The target is ribonuclease H from Nothobranchius, possibly a single domain of it.

Target sequence: MGLAACQHCSDDAIASVPPPSPPQTLLNHNHHYYDQSVCADLPTVYVDGSAFRHGPAPGAGVGVVWVDGDRRESQCYSLGERTSQFAEVAGIVIVLRGARDRGFRKLVICTDSDYTRLSFLCHLPSWKSNGFQTANRKPVKHEALFRACDILMTALDMHVYWRKVKGHSCAPSPEKELNDPGLF

Starting binder sequence: MSEKEKIEFKFDENGNVEKIYIYGPGLSAAGIKRAADFILDNLEKQLDLAEKGLFRSLTKEEAEEFLKE

Computed backbone of the complex, before any changes:
Amino acid sequence: MGLAACQHCSDDAIASVPPPSPPQTLLNHNHHYYDQSVCADLPTVYVDGSAFRHGPAPGAGVGVVWVDGDRRESQCYSLGERTSQFAEVAGIVIVLRGARDRGFRKLVICTDSDYTRLSFLCHLPSWKSNGFQTANRKPVKHEALFRACDILMTALDMHVYWRKVKGHSCAPSPEKELNDPGLF
Amino acid sequence: MSEKEKIEFKFDENGNVEKIYIYGPGLSAAGIKRAADFILDNLEKQLDLAEKGLFRSLTKEEAEEFLKE
């Protein structure tokens, strides 16, 4: 199997690729797969970025729920007229600022976005080495947002553990606790 | 002893950041701190610059022209 993991994925293919579990062959110091034994005591943030096409003021937004021990906080951010994928990655920039404000250097980010999660876990190292270009030699979509996240995590020495959660799967609510983390 | 930092901020006529350019093999610790401080202090502006593609790496050719002034 190839020694250079995920270098051949394009932006369009990222959203449809199931989460592989290949070992990282490129250095990816700040991004890790979720591991319950490591992550059990870490603060957790649930982030959802989406675009809304409704009413006279369509827009995009980011929902954020922080869970740290018994404390829970939630916020919503309006992004104006942006795409859903923009909102998904912009949500990570927002979360990293939130982590800095809370003093978290290690945290779990829960997202239903394979596009976001796999971009950081599988593609970021190769993008940093090739100037953020896809296999078709086009700029990586949302390059600026990925660069912002990388700059923040480097400057703040942050580590993110990525957890896939069910979002738009319309999964039956196992109970309100999981689908509605609750507001304090 | 480290390579000279290759991050430039371009400002509009009102003093607001218009563009951020990154070129060369990477940012020094000071450059990373400066860029991180901008992002943290100006998140809404950072998101706007990102949408417009005004926060990106320059090609080698673009960087050579930019450094000539």
């Amino acid at each position: 199997m190839g020694l250079a993991a995920c270098q051949h994925c394009s932006d369009d293919a990222i959203a449809s690729v199931p989460p592989p579990s290949p070992p990282q062959t490129l250095l990816n110091h700040n991004h890790h797969y979720y591991d319950q034994s490591v992550c059990a005591d870490l603060p957790t943030v649930y982030v959802d970025g989406s675009a809304f096409r409704h009413g006279p003021a369509p827009g995009a937004g980011v929902g954020v729920v922080w869970v740290d021990g018994d404390r829970r906080e939630s916020q919503c951010y309006s992004l104006g007229e942006r795409t859903s994928q923009f909102a998904e990655v912009a949500g990570i920039v927002i979360v990293l600022r939130g982590a800095r404000d809370r003093g978290f250097r290690k945290l779990v980010i829960c997202t239903d976005s394979d596009y976001t999660r796999l971009s950081f876990l599988c593609h970021l190292p190769s993008w940093k080495s090739n100037g953020f270009q896809t296999a078709n030699r086009k700029p990586v979509k949302h390059e600026a947002l990925f660069r912002a996240c990388d700059i923040l995590m480097t400057a703040l020495d942050m580590h993110v553990y990525w957890r896939k959660v069910k979002g738009h799967s319309c999964a039956p609510s196992p109970e309100k606790e999981l689908n509605d983390p609750g507001l304090f | 002893m480290s390579e000279k930092e290759k991050i430039e901020f371009k400002f509009d006529e009102n003093g607001n950041v218009e563009k951020i350019y990154i070129y060369g093999p990477g940012l020094s610790a000071a450059g990373i701190k400066r860029a991180a401080d901008f992002i943290l202090d100006n998140l809404e502006k950072q998101l706007d610059l990102a949408e417009k593609g005004l926060f990106r790496s320059l090609t080698k050719e673009e960087a050579e022209e930019f450094l000539k002034e």

Every structure and every verdict on binding here comes from computation, with no experimental measurement behind it.

## Variant 1

What happens when the binder takes A35->L in helix 1 and L47->Y in helix 2?

The pair is expected to hurt badly, and the starting design remains the incumbent. Originally, A35 rests against the target's I151 and L47 against its A90, but the variant cannot be placed reliably on the target. Both side chains grow, so crowding is plausible, though either edit could be responsible.

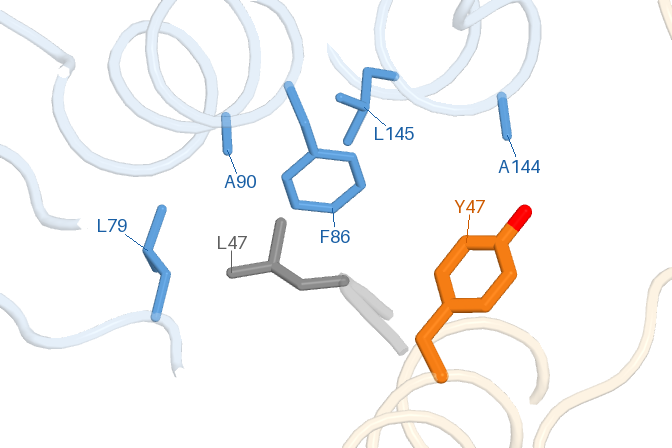
L47->Y laid onto the earlier pose near target L79, F86, A90, A144 and L145, with the old side chain gray, the new one orange and target residues blue. Only one of the repeated predictions is pictured each time, with dashes for its possible hydrogen bonds; the text counts only contacts that most of the models share.

## Variant 2

How do Q46->F in helix 2 and S57->T in strand 3 fare?

They are expected to help greatly, and this variant becomes the incumbent. Q46 only grazes the target's A144 and A148, whereas F46 settles against L145 and A148. T57 leans on target R147, giving up the hydrogen bonds S57 makes to E143 and R147, and binder I39 loses touch with target I151. Covering a nonpolar patch with an aromatic ring is a likely source of the gain, but neither edit is tested alone.

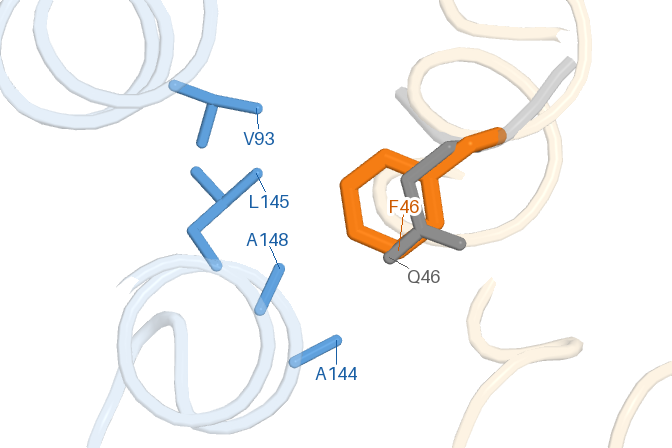
Q46->F beside target V93, A144, L145 and A148.

## Variant 3

What does A36->M in helix 1 do?

It is expected to make little difference, so the incumbent stays. A36 skims the target's I151, L152 and A155, while the longer methionine lies against L152, A155 and L156. The binder also changes position, which may offset the added hydrophobic contact.

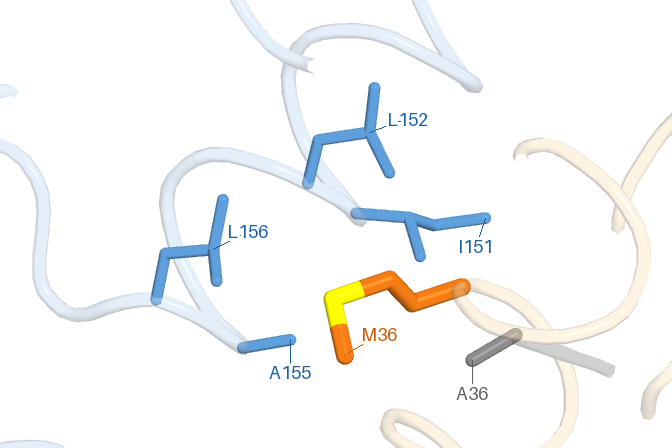
A36->M near target I151, L152, A155 and L156, with the old binder laid onto the new pose.

## Variant 4

Does shortening an acidic side chain in helix 2, E44->D, matter?

No real change is expected, and the edit is dropped. E44 lies against the target's F184, and D44 keeps no lasting contact with the target. That touch apparently contributes little.

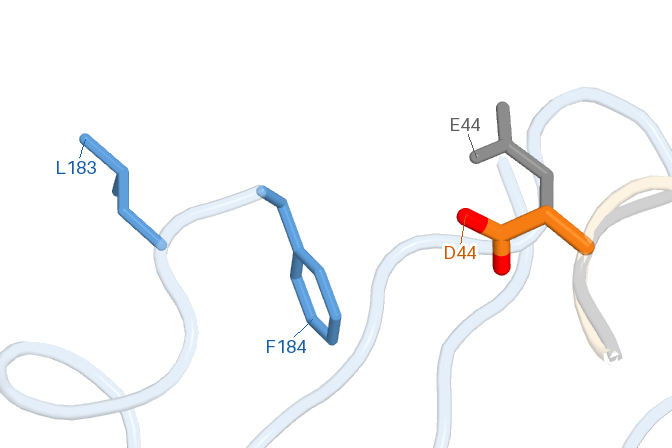
E44->D near target L183 and F184.

## Variant 5

What follows from E44->M and D48->N, both in helix 2?

This pair is expected to hurt and is not kept. M44 leaves the target's F184 and only brushes S78. N48 hydrogen-bonds to target R82, which D48 hardly reaches, and the binder sits differently. Losing two negative charges, one near an arginine, may cost more than the new bond returns.

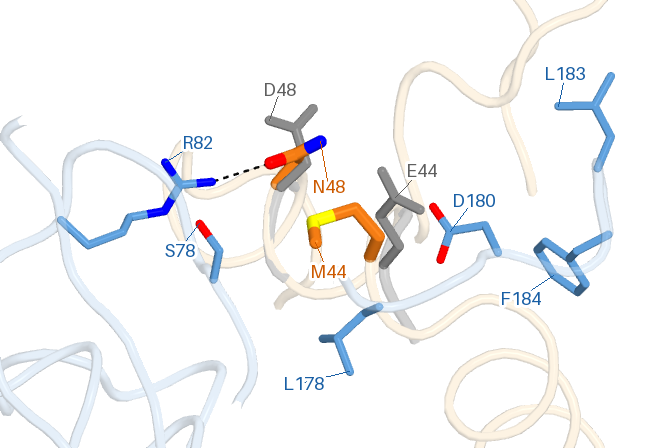
E44->M and D48->N with target S78, R82, L178, D180, L183 and F184.

## Variant 6

How does the binder respond to I32->L in helix 1 with L47->E in helix 2?

The edits are expected to hurt severely, leaving the incumbent in place. There, I32 meets the target's I151, T154 and A155, and L47 now touches F184. The variant has no dependable binding arrangement. Both replacements of L47 accompany this result, suggesting that the site suits a moderate, nonpolar side chain, although each comes with a second edit.

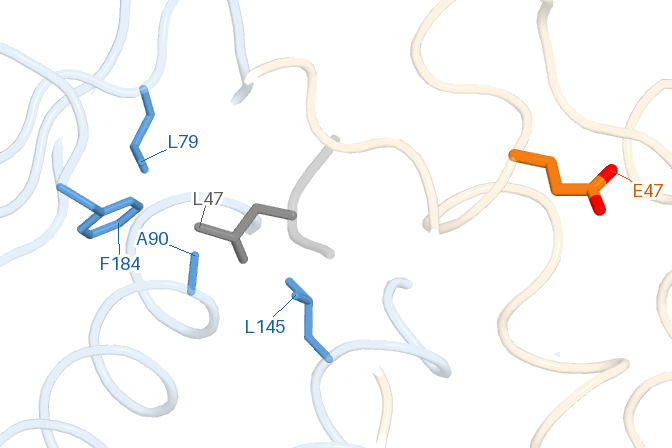
L47->E laid onto the earlier pose near target L79, A90, L145 and F184.

## Variant 7

What about I32->V in helix 1 with L43->E in helix 2?

Together they are expected to be about neutral, and neither is carried forward. The smaller V32 keeps the target's T154 and A155 but loses I151. L43 contacts target I94, R97 and F184, while E43 keeps I94 and forms a salt bridge with R97. That charge pairing may make up for the lost nonpolar contact.

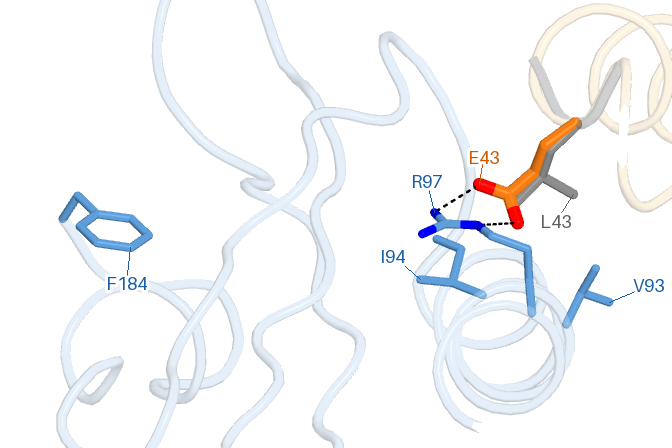
L43->E with target V93, I94, R97 and F184.

## Variant 8

What comes of P25->N in a loop and D48->E in helix 2?

The combination is expected to help, making this the new incumbent. Neither P25 nor N25 holds a contact with the target here, and E48, like D48, only grazes its R82. The gains appear elsewhere: binder I22 meets target R147, and the backbone of binder T57 hydrogen-bonds to target E143. Replacing a rigid proline might let the binder settle differently, but the two edits cannot be separated.

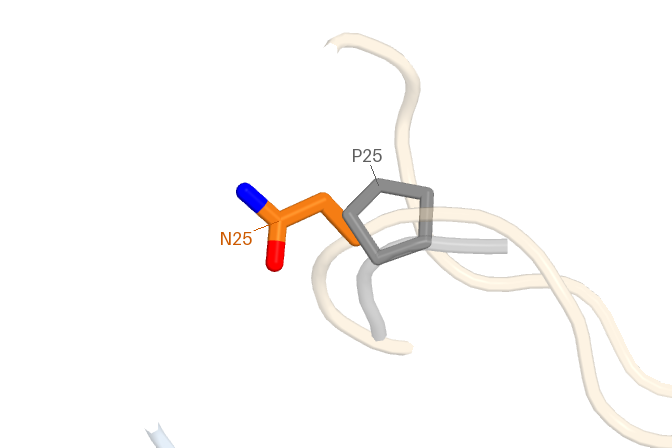
P25->N, with no target residue close enough to be drawn.

## Variant 9

What is the effect of G26->N, in the same loop?

This edit is expected to help, and it joins the incumbent. Neither glycine nor asparagine stays in contact with the target, so the contacts at this position do not explain the gain. An effect on loop shape is one possibility.

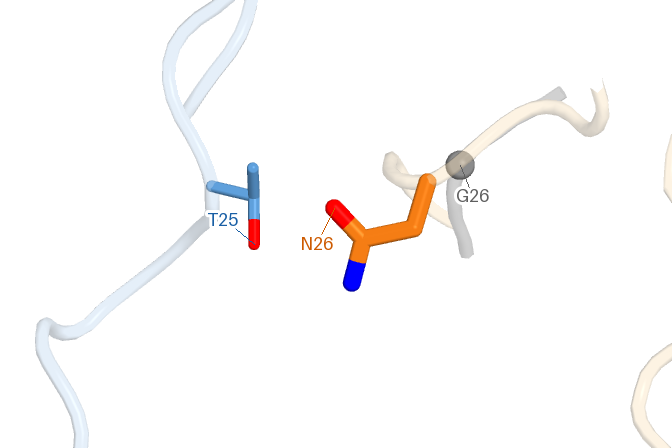
G26->N near target T25.

## Variant 10

How do L40->K in helix 1 and L43->F in helix 2 play out?

They are expected to hurt a great deal and are discarded. In the incumbent, L40 nestles against the target's R97, R100 and L152, and L43 against I94 and R97. The variant yields no trustworthy placement. Lysine would put a charge on a nonpolar contact, beside two arginines of the same sign, and phenylalanine may be too bulky. Either could be the cause.

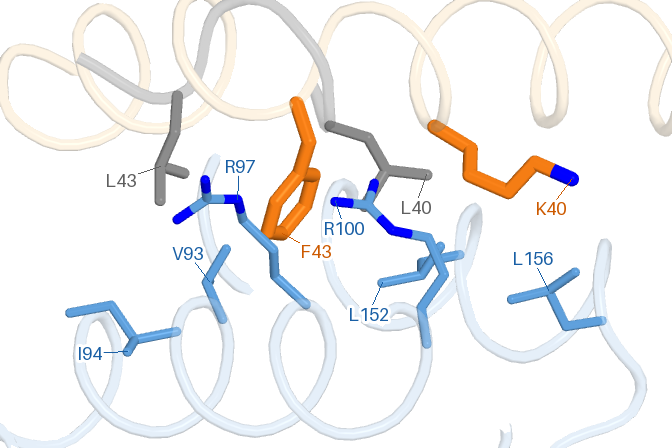
L40->K and L43->F with target V93, I94, R97, R100, L152 and L156.

## Variant 11

What does R56->W in strand 3 bring?

Alone, it is expected to hurt sharply, so the incumbent stands. R56 only skims the target's E143, and W56 has no persistent contact. Next door, however, binder T57 loses its hydrogen bonds to target E143 and R147. Binder A36 gains contact with target L152, and binder D41 a salt bridge with target R100, without making up the loss. Arginine may help position this strand near the acidic E143 in a way an aromatic ring cannot.

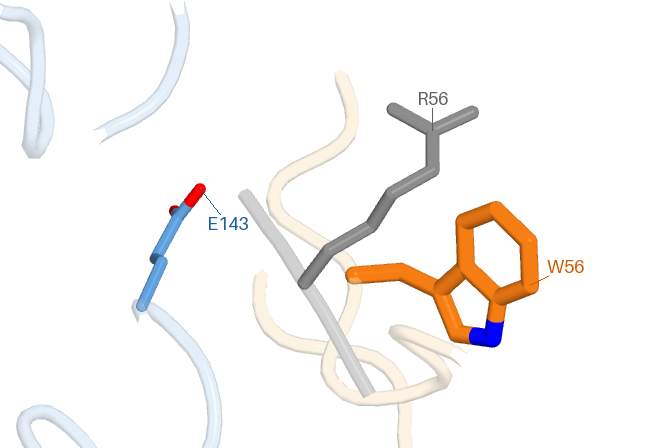
R56->W near target E143.

## Variant 12

Does A63->I in helix 3 change anything?

The edit is expected to leave binding much as it is, and it is not retained. Neither side chain engages the target consistently, so the extra hydrophobic bulk seems to have nothing there to cover.

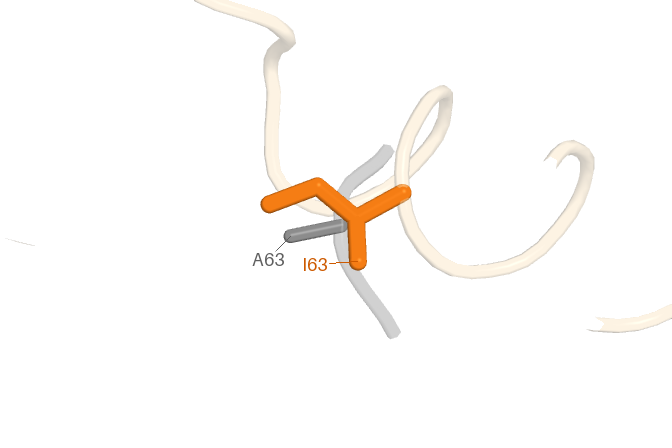
A63->I, with no target residue near enough to be shown.

## Variant 13

Where do L40->D in helix 1 and R56->Y in strand 3 lead?

They are expected to hurt heavily, and the incumbent is unchanged. D40 forms a salt bridge with the target's R100 and a backbone hydrogen bond with R97, but gives up leucine's snug fit against those residues and L152. Y56 loses arginine's light touch on target E143, and binder T57 again loses its backbone bond there. Binder F46 parts from target V93 and L145, while binder A36 and I39 pick up target L152 and I151, respectively.

Since an aromatic at 56 is damaging alone in variant 11, D40 cannot be singled out. Still, neither charge at 40 appears in a favorable variant, consistent with a preference for nonpolar contact.

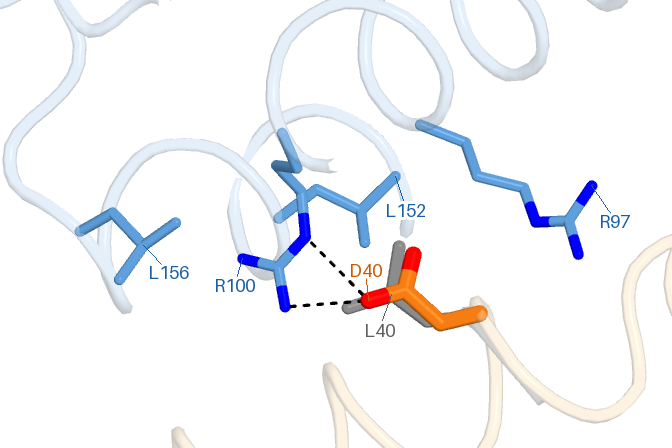
L40->D with target R97, R100, L152 and L156.

## Variant 14

What does the charge reversal E51->K in helix 2 do?

It is expected to hurt, so E51 stays. Both side chains lie against the target's R82 and F86, but glutamate forms a salt bridge with R82, whereas lysine brings a positive charge close to it. With the neighbors unchanged, repulsion replacing attraction is the likely explanation.

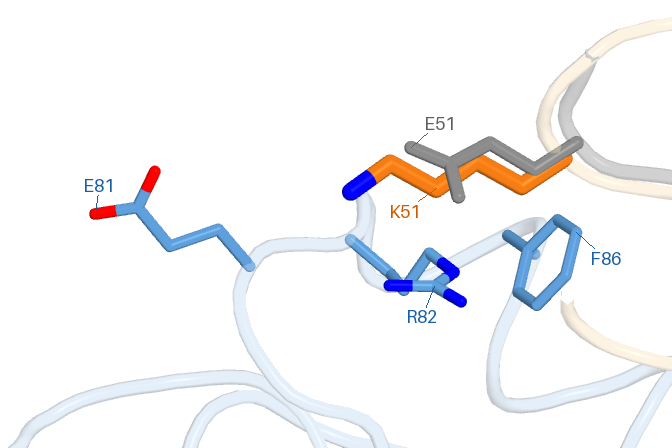
E51->K with target E81, R82 and F86.

## Variant 15

How do F55->V in strand 3 and T59->H in a loop compare with the incumbent?

The two are expected to hurt and are set aside. V55 touches the target's A144 as F55 does, and H59 reaches target G131, where T59 has no stable partner. Binder L43 gains target V93, but binder F46 loses V93 and L145, and binder A50 also loses L145. The large ring at 55 may support this neighboring hydrophobic cluster, though its role is not isolated.

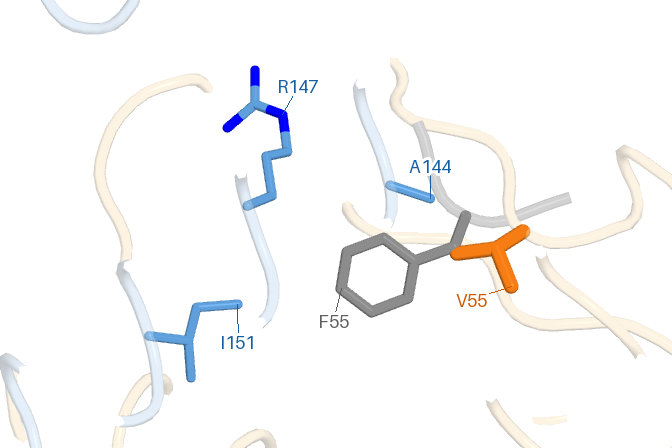
F55->V with target A144, R147 and I151.

## What the predictions favor

The best design overall is variant 9, carrying P25->N, G26->N, Q46->F, D48->E and S57->T. It is expected to bind far better than the start, and its interface is modelled with confidence.

Final binder sequence: MSEKEKIEFKFDENGNVEKIYIYGNNLSAAGIKRAADFILDNLEKFLELAEKGLFRTLTKEEAEEFLKE

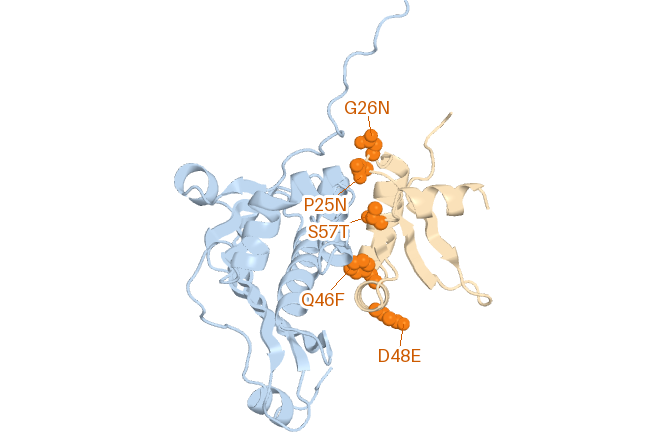
The final complex, with the target pale blue, the binder pale orange and side chains that differ from the start as orange spheres.

The predictions favor a hydrophobic face against the target's helices. In binder helix 1, I32 covers target T154 and A155, a small A35 meets I151, I39 covers A148 and L152, and L40 lies against R97, R100 and L152. In helix 2, L43 meets target I94 and R97, the aromatic F46 spans V93, L145 and A148, and A50 touches L145. Binder F55 adds contact with target A144, and I22 with R147.

Around that face, the modelled preference is for matched polar groups: an acidic residue at binder 51 for target R82, and arginine at 56 beside T57, which hydrogen-bonds to target E143 and R147. Asparagines suit the binder's loop at 25 and 26, with N25 bonding to the backbone of target S129 in the final model.

The clearest things to avoid are a positive charge at binder 51 and an aromatic at 56. On evidence from paired edits, it also looks prudent to avoid charging 40, replacing L47, enlarging 35 or 43, or shrinking 55. Extra hydrophobic bulk at 36 or 63 brings no predicted benefit.